The starting design is a nanobody that sits with all three of its CDR loops against a DUF2218 domain-containing protein from Actinomycetes. Every structure and effect described here is predicted, and none comes from measurement.

Target sequence: MTVAERWTARAAVATSVGERYAKQLASHLGHKAEVREEAEGRRVVLGDGSCLLVPGGAGLELRAEASSPESLAGVQHVVGSHLERFGRRDALVVVWTGPDA

Starting nanobody: EVQLVESGGGLVQPGGSLRLSCAASRFPFYKYAMYWVRQAPGKGLEWVSEINQLFGYIKYPDSVKGRFTISRDNAKNTLYLQMNSLRPEDTAVYYCAAIDLTNDDYGPDSIDYRGQGTLVTVSS

A model of the two together, with the target as the first chain:
């Protein structure tokens, strides 16, 4: 019996209002997806993956994970593209490091 | 490049069944919500099914709910529409369609990709 693989990617988005963007992302995606509160932030569950939204001193860190590279790409696409759209006025750019197995 | 090719249409009597197929090539399903839409003669485009794998839902309008079933086969990269209890008003060209998951409009006006269509005729 095979344990599901875990693929991860991270992005650190520089912004002075990381908590606001994290709340906006979680609220918007939460209309369709489960959002869980965790100690470090909010986790948006997307299919067989998720993305943890972690506001902090560097702004907003995104920690995406999924059971395959294809699913991870979907998580990255949805979360990253929504954040860039919300942050258009601030010229936000999401650059992912990963995927890492 | 993304390609969507529909098949399985034809002539069927009222009350009959058909299964439509949509073969996708080089199509990263995880980026898109997938739909079946139809266009009856002289009418606009009407959605008849949605499957959204990343957000985990399937939707149908009341006009087909209980009669049509959307599904997908990830191994074959193929989308299906099982149509049961067909009626003359189901006569239309049926298209499979894809809308980027970041698009919040969720309607046929926002289609990014659509196939050439397959004709379904329901007649005595």
């Amino acid at each position: 019996m095979t344990v599901a693989e875990r693929w991860t990617a991270r992005a650190a988005v520089a912004t002075s209002v990381g908590e606001r963007y994290a709340k906006q992302l979680a609220s918007h995606l939460g209309h369709k997806a489960e959002v869980r509160e965790e100690a470090e932030g909010r986790r948006v569950v997307l299919g067989d993956g998720s993305c943890l939204l972690v506001p902090g001193g560097a702004g907003l860190e995104l920690r995406a994970e999924a059971s395959s590279p294809e699913s991870l790409a979907g998580v990255q696409h949805v979360v990253g593209s929504h954040l860039e759209r919300f942050g258009r006025r601030d010229a936000l750019v999401v650059v992912w490091t990963g995927p890492d197995a | 490049e993304v390609q969507l090719v529909e098949s399985g249409g034809g002539l069927v009597q009222p009350g009959g069944s058909l299964r439509l197929s949509c073969a996708a090539s080089r199509f990263p399903f995880y980026k898109y919500a997938m739909y079946w839409v139809r266009q009856a003669p002289g009418k606009g485009l009407e959605w008849v099914s949605e499957i959204n794998q990343l957000f985990g839902y399937i939707k149908y309008p009341d006009s087909v709910k209980g009669r049509f079933t959307i599904s997908r086969d990830n191994a074959k990269n193929t989308l299906y529409l099982q149509m049961n209890s067909l009626r003359p008003e189901d006569t239309a060209v049926y298209y499979c369609a894809a809308i980027d998951l970041t698009n919040d409009d969720y309607g046929p006006d926002s289609i990014d990709y659509r196939g050439q269509g397959t004709l379904v005729t329901v007649s005595s």

In the binder's CDR1, Tyr30 and Lys31 rest on a target helix at Gly74 and His77. In CDR2, Leu54 lies between that helix and the target's strand residue Leu46, with Phe55 alongside. CDR3 follows the helix from His77 to Arg85 and reaches a second target helix at His28 and Lys32. This design is the first baseline, the best so far against which a trial is judged.

The first trial pairs L54S with Y106W. Binder Leu54 touches target Leu46, Gly74 and Val78 and shares a backbone hydrogen bond with Gly47, while Tyr106 in CDR3 leans on target Lys32. At first pass, the swaps seem to hurt predicted binding. The variant has no reliable placement and is set aside. Serine may leave a nonpolar patch uncovered, though the tryptophan could also contribute.

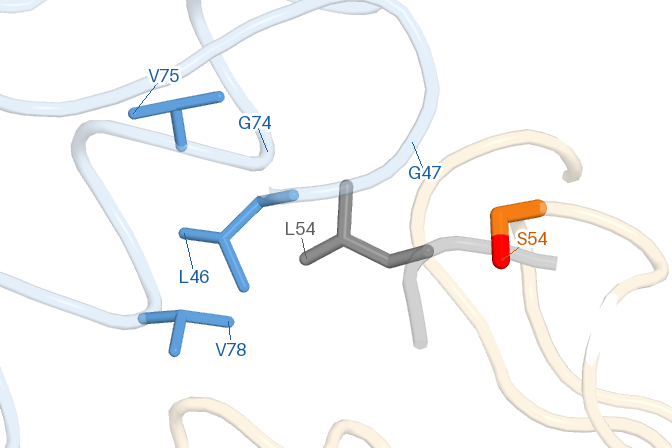
L54S is overlaid on the baseline pose, with the old side chain in gray, the new one in orange, and target Leu46, Gly47, Gly74, Val75 and Val78 in blue. Dashes in these pictures mark polar contacts in a single prediction; only those that persist from model to model count as bonds in the text.

Next, L54R alone replaces the leucine lying against target Leu46 and Val78 with a long, charged side chain. In sum, the prediction is a setback. No convincing bound arrangement emerges, plausibly because these hydrocarbon side chains cannot compensate arginine for the water it sheds.

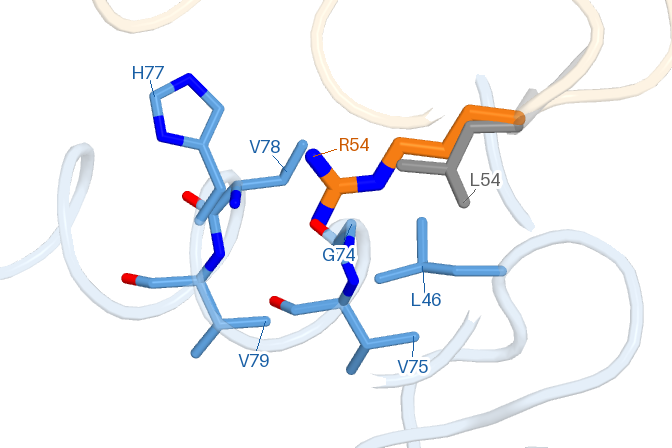
L54R is overlaid on the baseline pose near target Leu46, Gly74, His77 and Val78.

L54W enlarges the same residue, while T102S trims a CDR3 threonine that touches target His77, Ser81 and His82 and makes a backbone hydrogen bond with Arg85. Predicted affinity after these swaps is reduced. How the variant would sit is uncertain. The indole may be too bulky, or the threonine's methyl group may be missed.

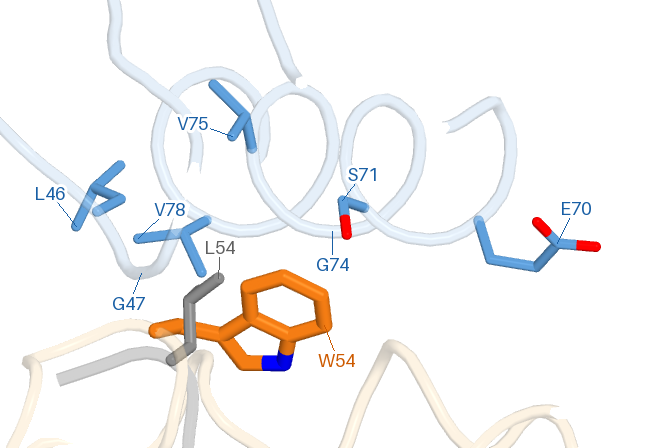
L54W is shown among target Leu46, Gly74, Val75 and Val78.

L101I and D104S both alter CDR3. Leu101 touches target Val78, and Asp104 has a hydrogen bond to target His28 and a salt bridge with Arg85. In this variant, modelled recognition is about equal to that of the baseline, which is retained. Ile101 still meets Val78, Ser104 only grazes target Lys32, and binder Asp105 gains a salt bridge with that lysine. Binder Leu54 and Thr102 lose touch with Val78 and Ser81, respectively. The new charge pair may offset these losses.

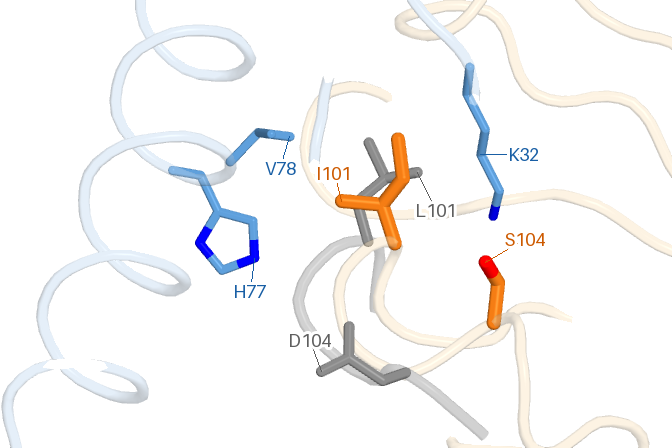
D104S and L101I appear with target Lys32, His77 and Val78, with the old binder superposed on the new pose.

F55V removes a binder ring that lies against target Lys32 and Leu46, and Y106F takes the hydroxyl from another that touches Lys32. On a quick reading of the prediction, the pair seems binding-neutral, and it is not kept. Val55 holds on to Leu46 alone, and Phe106 has no lasting partner. Aromatic packing on Lys32 therefore looks dispensable in this setting.

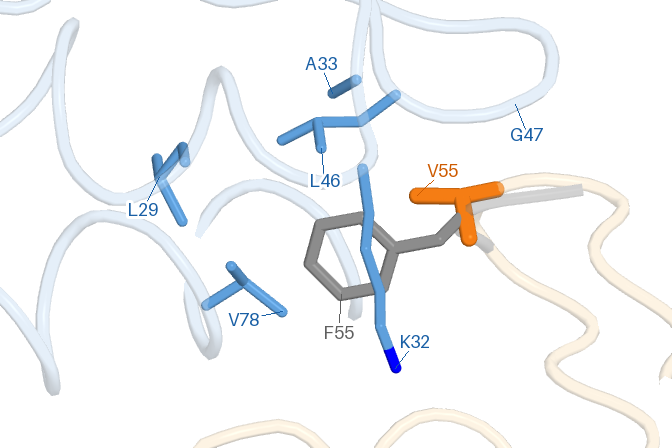
F55V is shown with target Leu29, Lys32, Ala33 and Leu46.

K31Q removes the charge from the CDR1 residue resting on target His77. The computed result amounts to a neutral change, so the baseline stands. Glutamine rests on the same histidine, which suggests that this contact does not need a positive charge.

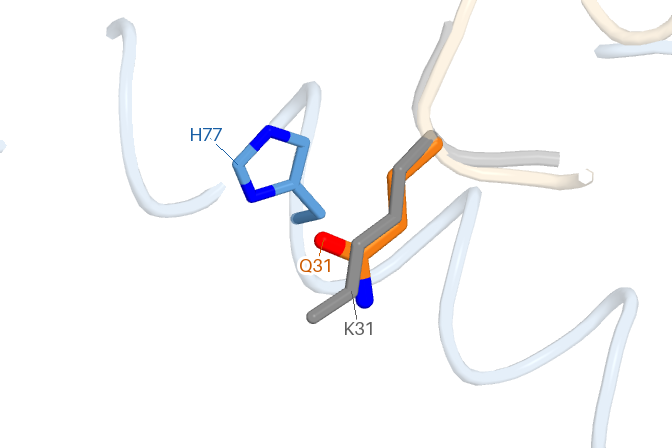
K31Q is shown beside target His77.

L54T and D104Y replace the binder's leucine on target Leu46, Gly74 and Val78 and its aspartate at His28 and Arg85. Affinity is expected to fall. The model settles on no dependable pose. Threonine is shorter and more polar than leucine, and tyrosine gives up the salt bridge, so either could be responsible.

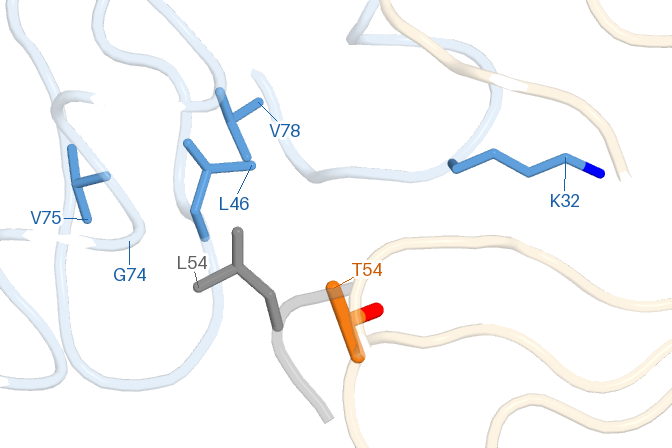
L54T is shown with target Leu46, Gly74, Val75 and Val78.

Y30H puts a smaller ring where the CDR1 tyrosine covers target Gly74. Predicted recognition in this variant roughly matches the baseline, and the swap is left behind. His30 lies against target Glu70 and Ala73 instead, apparently trading one patch of helix for another of similar value.

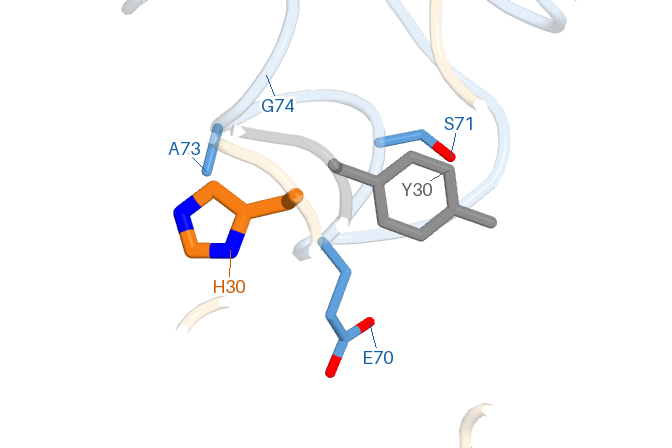
Y30H is shown near target Glu70, Ser71, Ala73 and Gly74.

L54N exchanges the binder leucine that meets target Leu46, Gly74 and Val78 for an amide of similar size. At first glance, the swap seems to weaken modelled binding. The variant cannot be placed with confidence. Because the shape changes little, polarity is the likely cause: an amide needs hydrogen-bond partners that nonpolar side chains cannot supply.

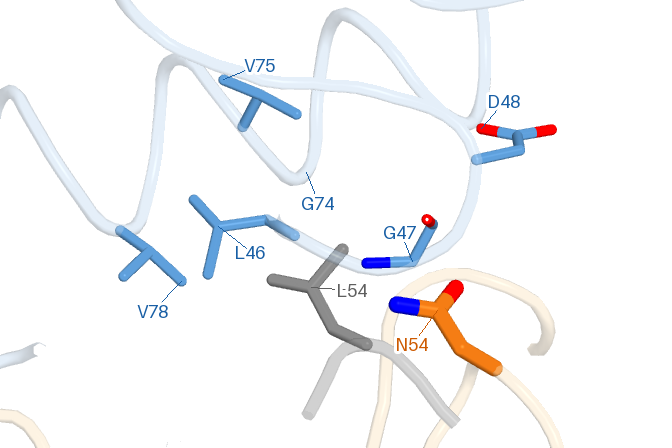
L54N is overlaid on the baseline pose near target Leu46, Gly47, Gly74 and Val78.

Y30A and Y106R remove the binder tyrosines that touch target Gly74 and Lys32, respectively. Overall, the predicted change is neutral, and neither swap is adopted. Ala30 meets target Glu70 and Ala73, while Arg106 finds no steady contact. Binder Asp104 leaves His28 and Arg85 for a salt bridge with Lys32, and Thr102 loses target Ser81. Neither ring appears essential, perhaps partly because CDR3 can find another charge partner.

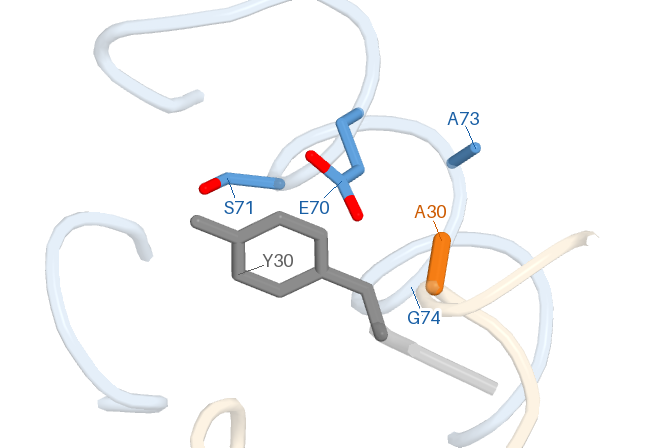
Y30A is shown with target Glu70, Ser71, Ala73 and Gly74.

D100I and D104F make two acidic CDR3 positions hydrophobic. Asp100 hydrogen-bonds to target His77, and Asp104 engages His28 and Arg85. Computed affinity drops after these swaps, and no trustworthy pose is found. Neither new side chain can form those polar bonds. Since serine at 104 is tolerated in an earlier pair, the loss of Asp100 or the bulk of Phe104 may matter more than the missing salt bridge.

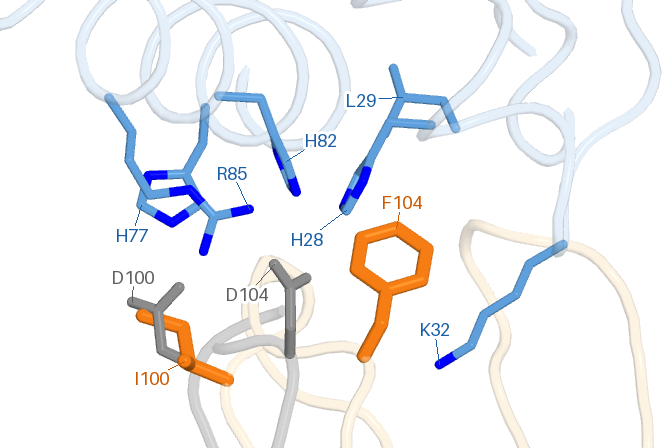
D104F and D100I are shown with target His28, Lys32, His77, His82 and Arg85.

L54I comes together with Y106F, replacing the leucine on target Leu46, Gly74 and Val78 with its isomer and altering the ring on Lys32. In this variant, predicted recognition is improved, and both swaps enter the baseline. Ile54 keeps the same partners, including the backbone bond to Gly47, while Phe106 makes no persistent contact. The contacts do not explain the gain. Isoleucine's branching may fit the patch better or steady the loop, but the swap is not tested alone.

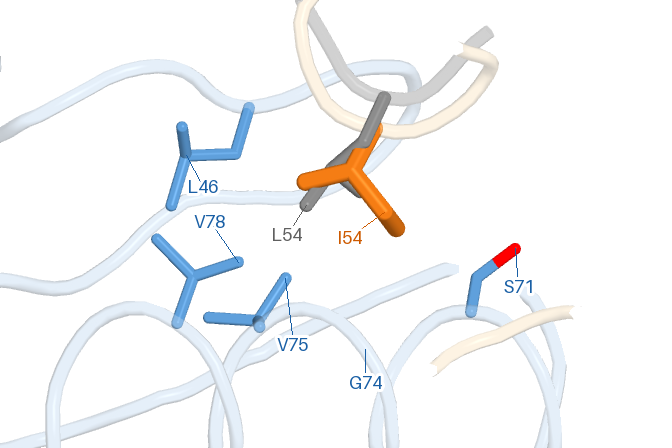
L54I is shown among target Leu46, Gly74, Val75 and Val78.

On this new baseline, G56N adds a side chain to a CDR2 glycine that has no regular contact with the target. In summary, the prediction is an improvement, and the swap is carried forward. Asn56 lies against target Gly47 and hydrogen-bonds to its backbone. Binder Ile54 also gains target Val75, while Phe55 gives up a contact with Val78. A glycine in a loop leaves its backbone accessible, and the amide probably uses it as an extra anchor for CDR2.

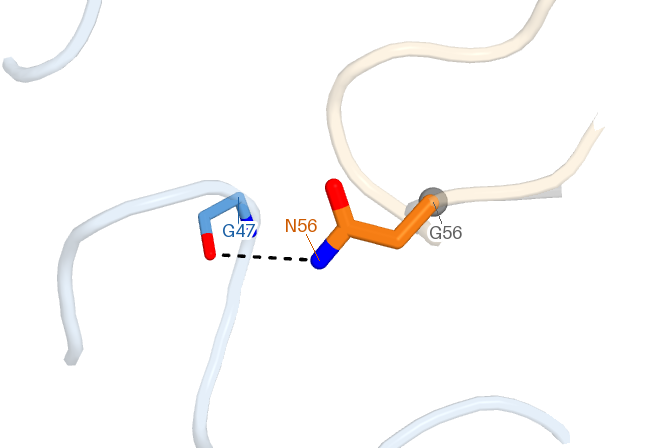
G56N is shown beside target Gly47.

I54V takes one carbon from the binder residue now touching target Leu46, Gly74, Val75 and Val78. Predicted affinity is sharply reduced, so isoleucine stays. The variant has no well-defined position on the target. Valine shares isoleucine's branching and nonpolar character, which suggests that it lacks the reach to fill the space between strand and helix.

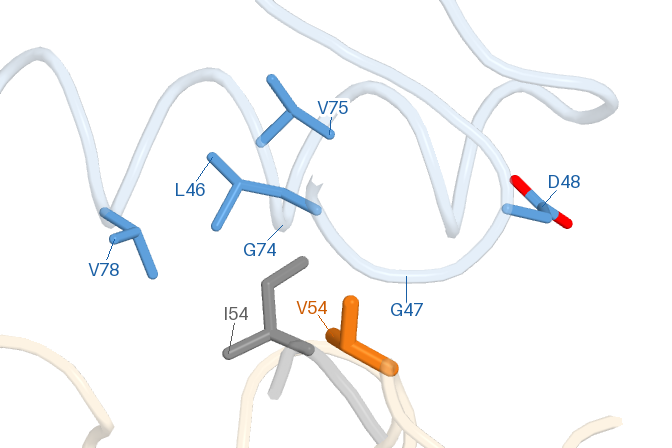
I54V is overlaid on the baseline pose near target Leu46, Gly74, Val75 and Val78.

Y30L and K31S change CDR1, where Tyr30 now touches target Ala73, Gly74 and His77, and Lys31 also meets His77. On a first reading, the pair seems to hurt predicted binding badly, and it is dropped. Leu30 shifts to target Glu70 and Ser71, while Ser31 stays on His77. Farther away, binder Asn56 loses its hold on Gly47, and Thr102 loses His77. Earlier variants tolerate changes at both positions, so the damage may come from a shift of the binder that undoes the CDR2 anchor.

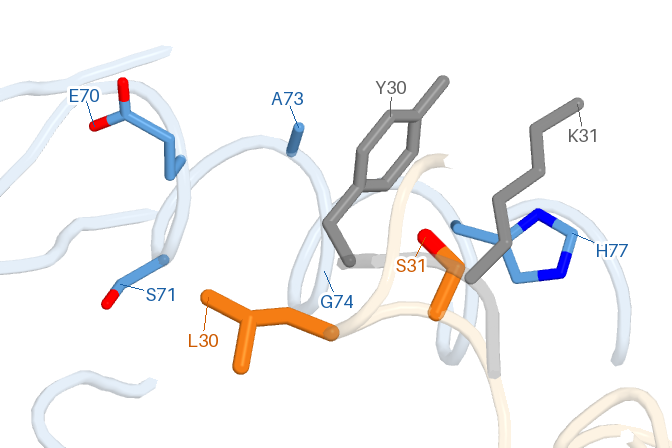
Y30L and K31S are shown with target Glu70, Ser71, Ala73, Gly74 and His77.

K31L replaces the lysine on target His77, and F55Y adds a hydroxyl to the ring now lying against target Leu29, Lys32, Ala33 and Leu46. Modelled recognition in this variant is better than in the baseline, and both swaps are kept. Leu31 covers target Ala73 as well as His77, while Tyr55 retains the ring's partners. In CDR3, Asp100 adds packing against His77, and Asp104 gains a hydrogen bond to target His82. Binder Tyr30 releases Gly74 and His77, and Leu101 releases Val78. Leucine may suit this helix face better than a charged lysine, though its share of the gain cannot be separated from the tyrosine's.

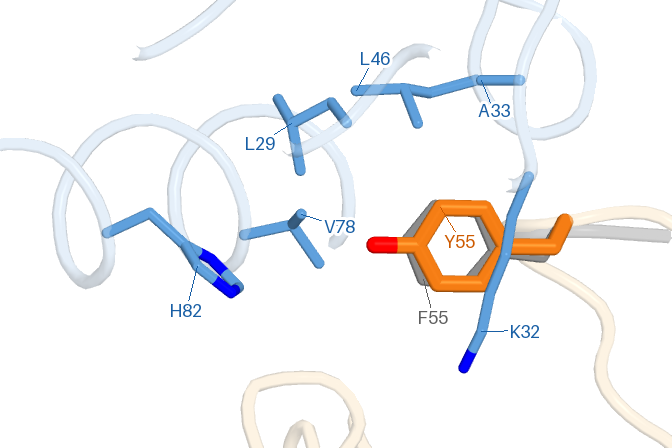
F55Y is shown with target Leu29, Lys32, Ala33 and Leu46.

The best design overall carries K31L, L54I, F55Y, G56N and Y106F. It is predicted to bind far better than the start, with moderate confidence in the modelled interface.

Final nanobody: EVQLVESGGGLVQPGGSLRLSCAASRFPFYLYAMYWVRQAPGKGLEWVSEINQIYNYIKYPDSVKGRFTISRDNAKNTLYLQMNSLRPEDTAVYYCAAIDLTNDDFGPDSIDYRGQGTLVTVSS

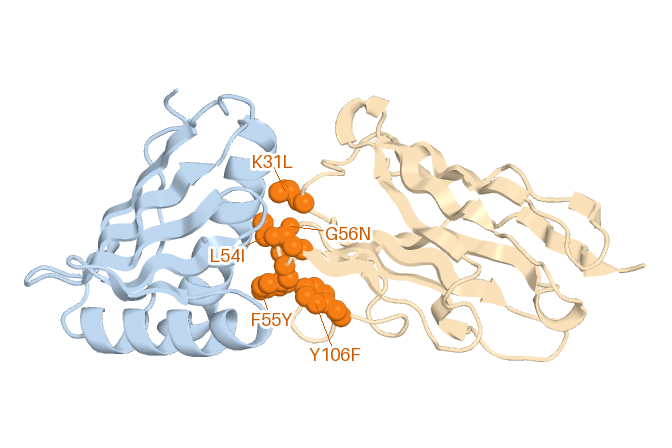
The whole final complex is shown with the target in pale blue, the binder in pale orange and the side chains that differ from the start as orange spheres.

For this target, the predictions favor a binder anchored through CDR2. Position 54 calls for an aliphatic side chain the size of isoleucine or leucine, set against target Leu46, Gly74, Val75 and Val78. Asparagine at 56 adds a bond to the target's Gly47 backbone. An aromatic ring at 55 covers target Leu29, Lys32, Ala33 and Leu46, although valine is tolerated in one pair, and tyrosine there is favored together with leucine at 31 over target Ala73 and His77. CDR3 supplies the polar contacts, with Asp100 at target His77, Thr102 along the helix, and Asp104 among target His28, His82 and Arg85. Binder positions 30 and 106 appear more permissive.

The predictions disfavor charged, polar or shorter residues at 54 and, less certainly, very bulky ones. They also argue against making 100 and 104 hydrophobic together, and against pairing leucine at 30 with serine at 31, which costs Asn56 its hold on the target's Gly47.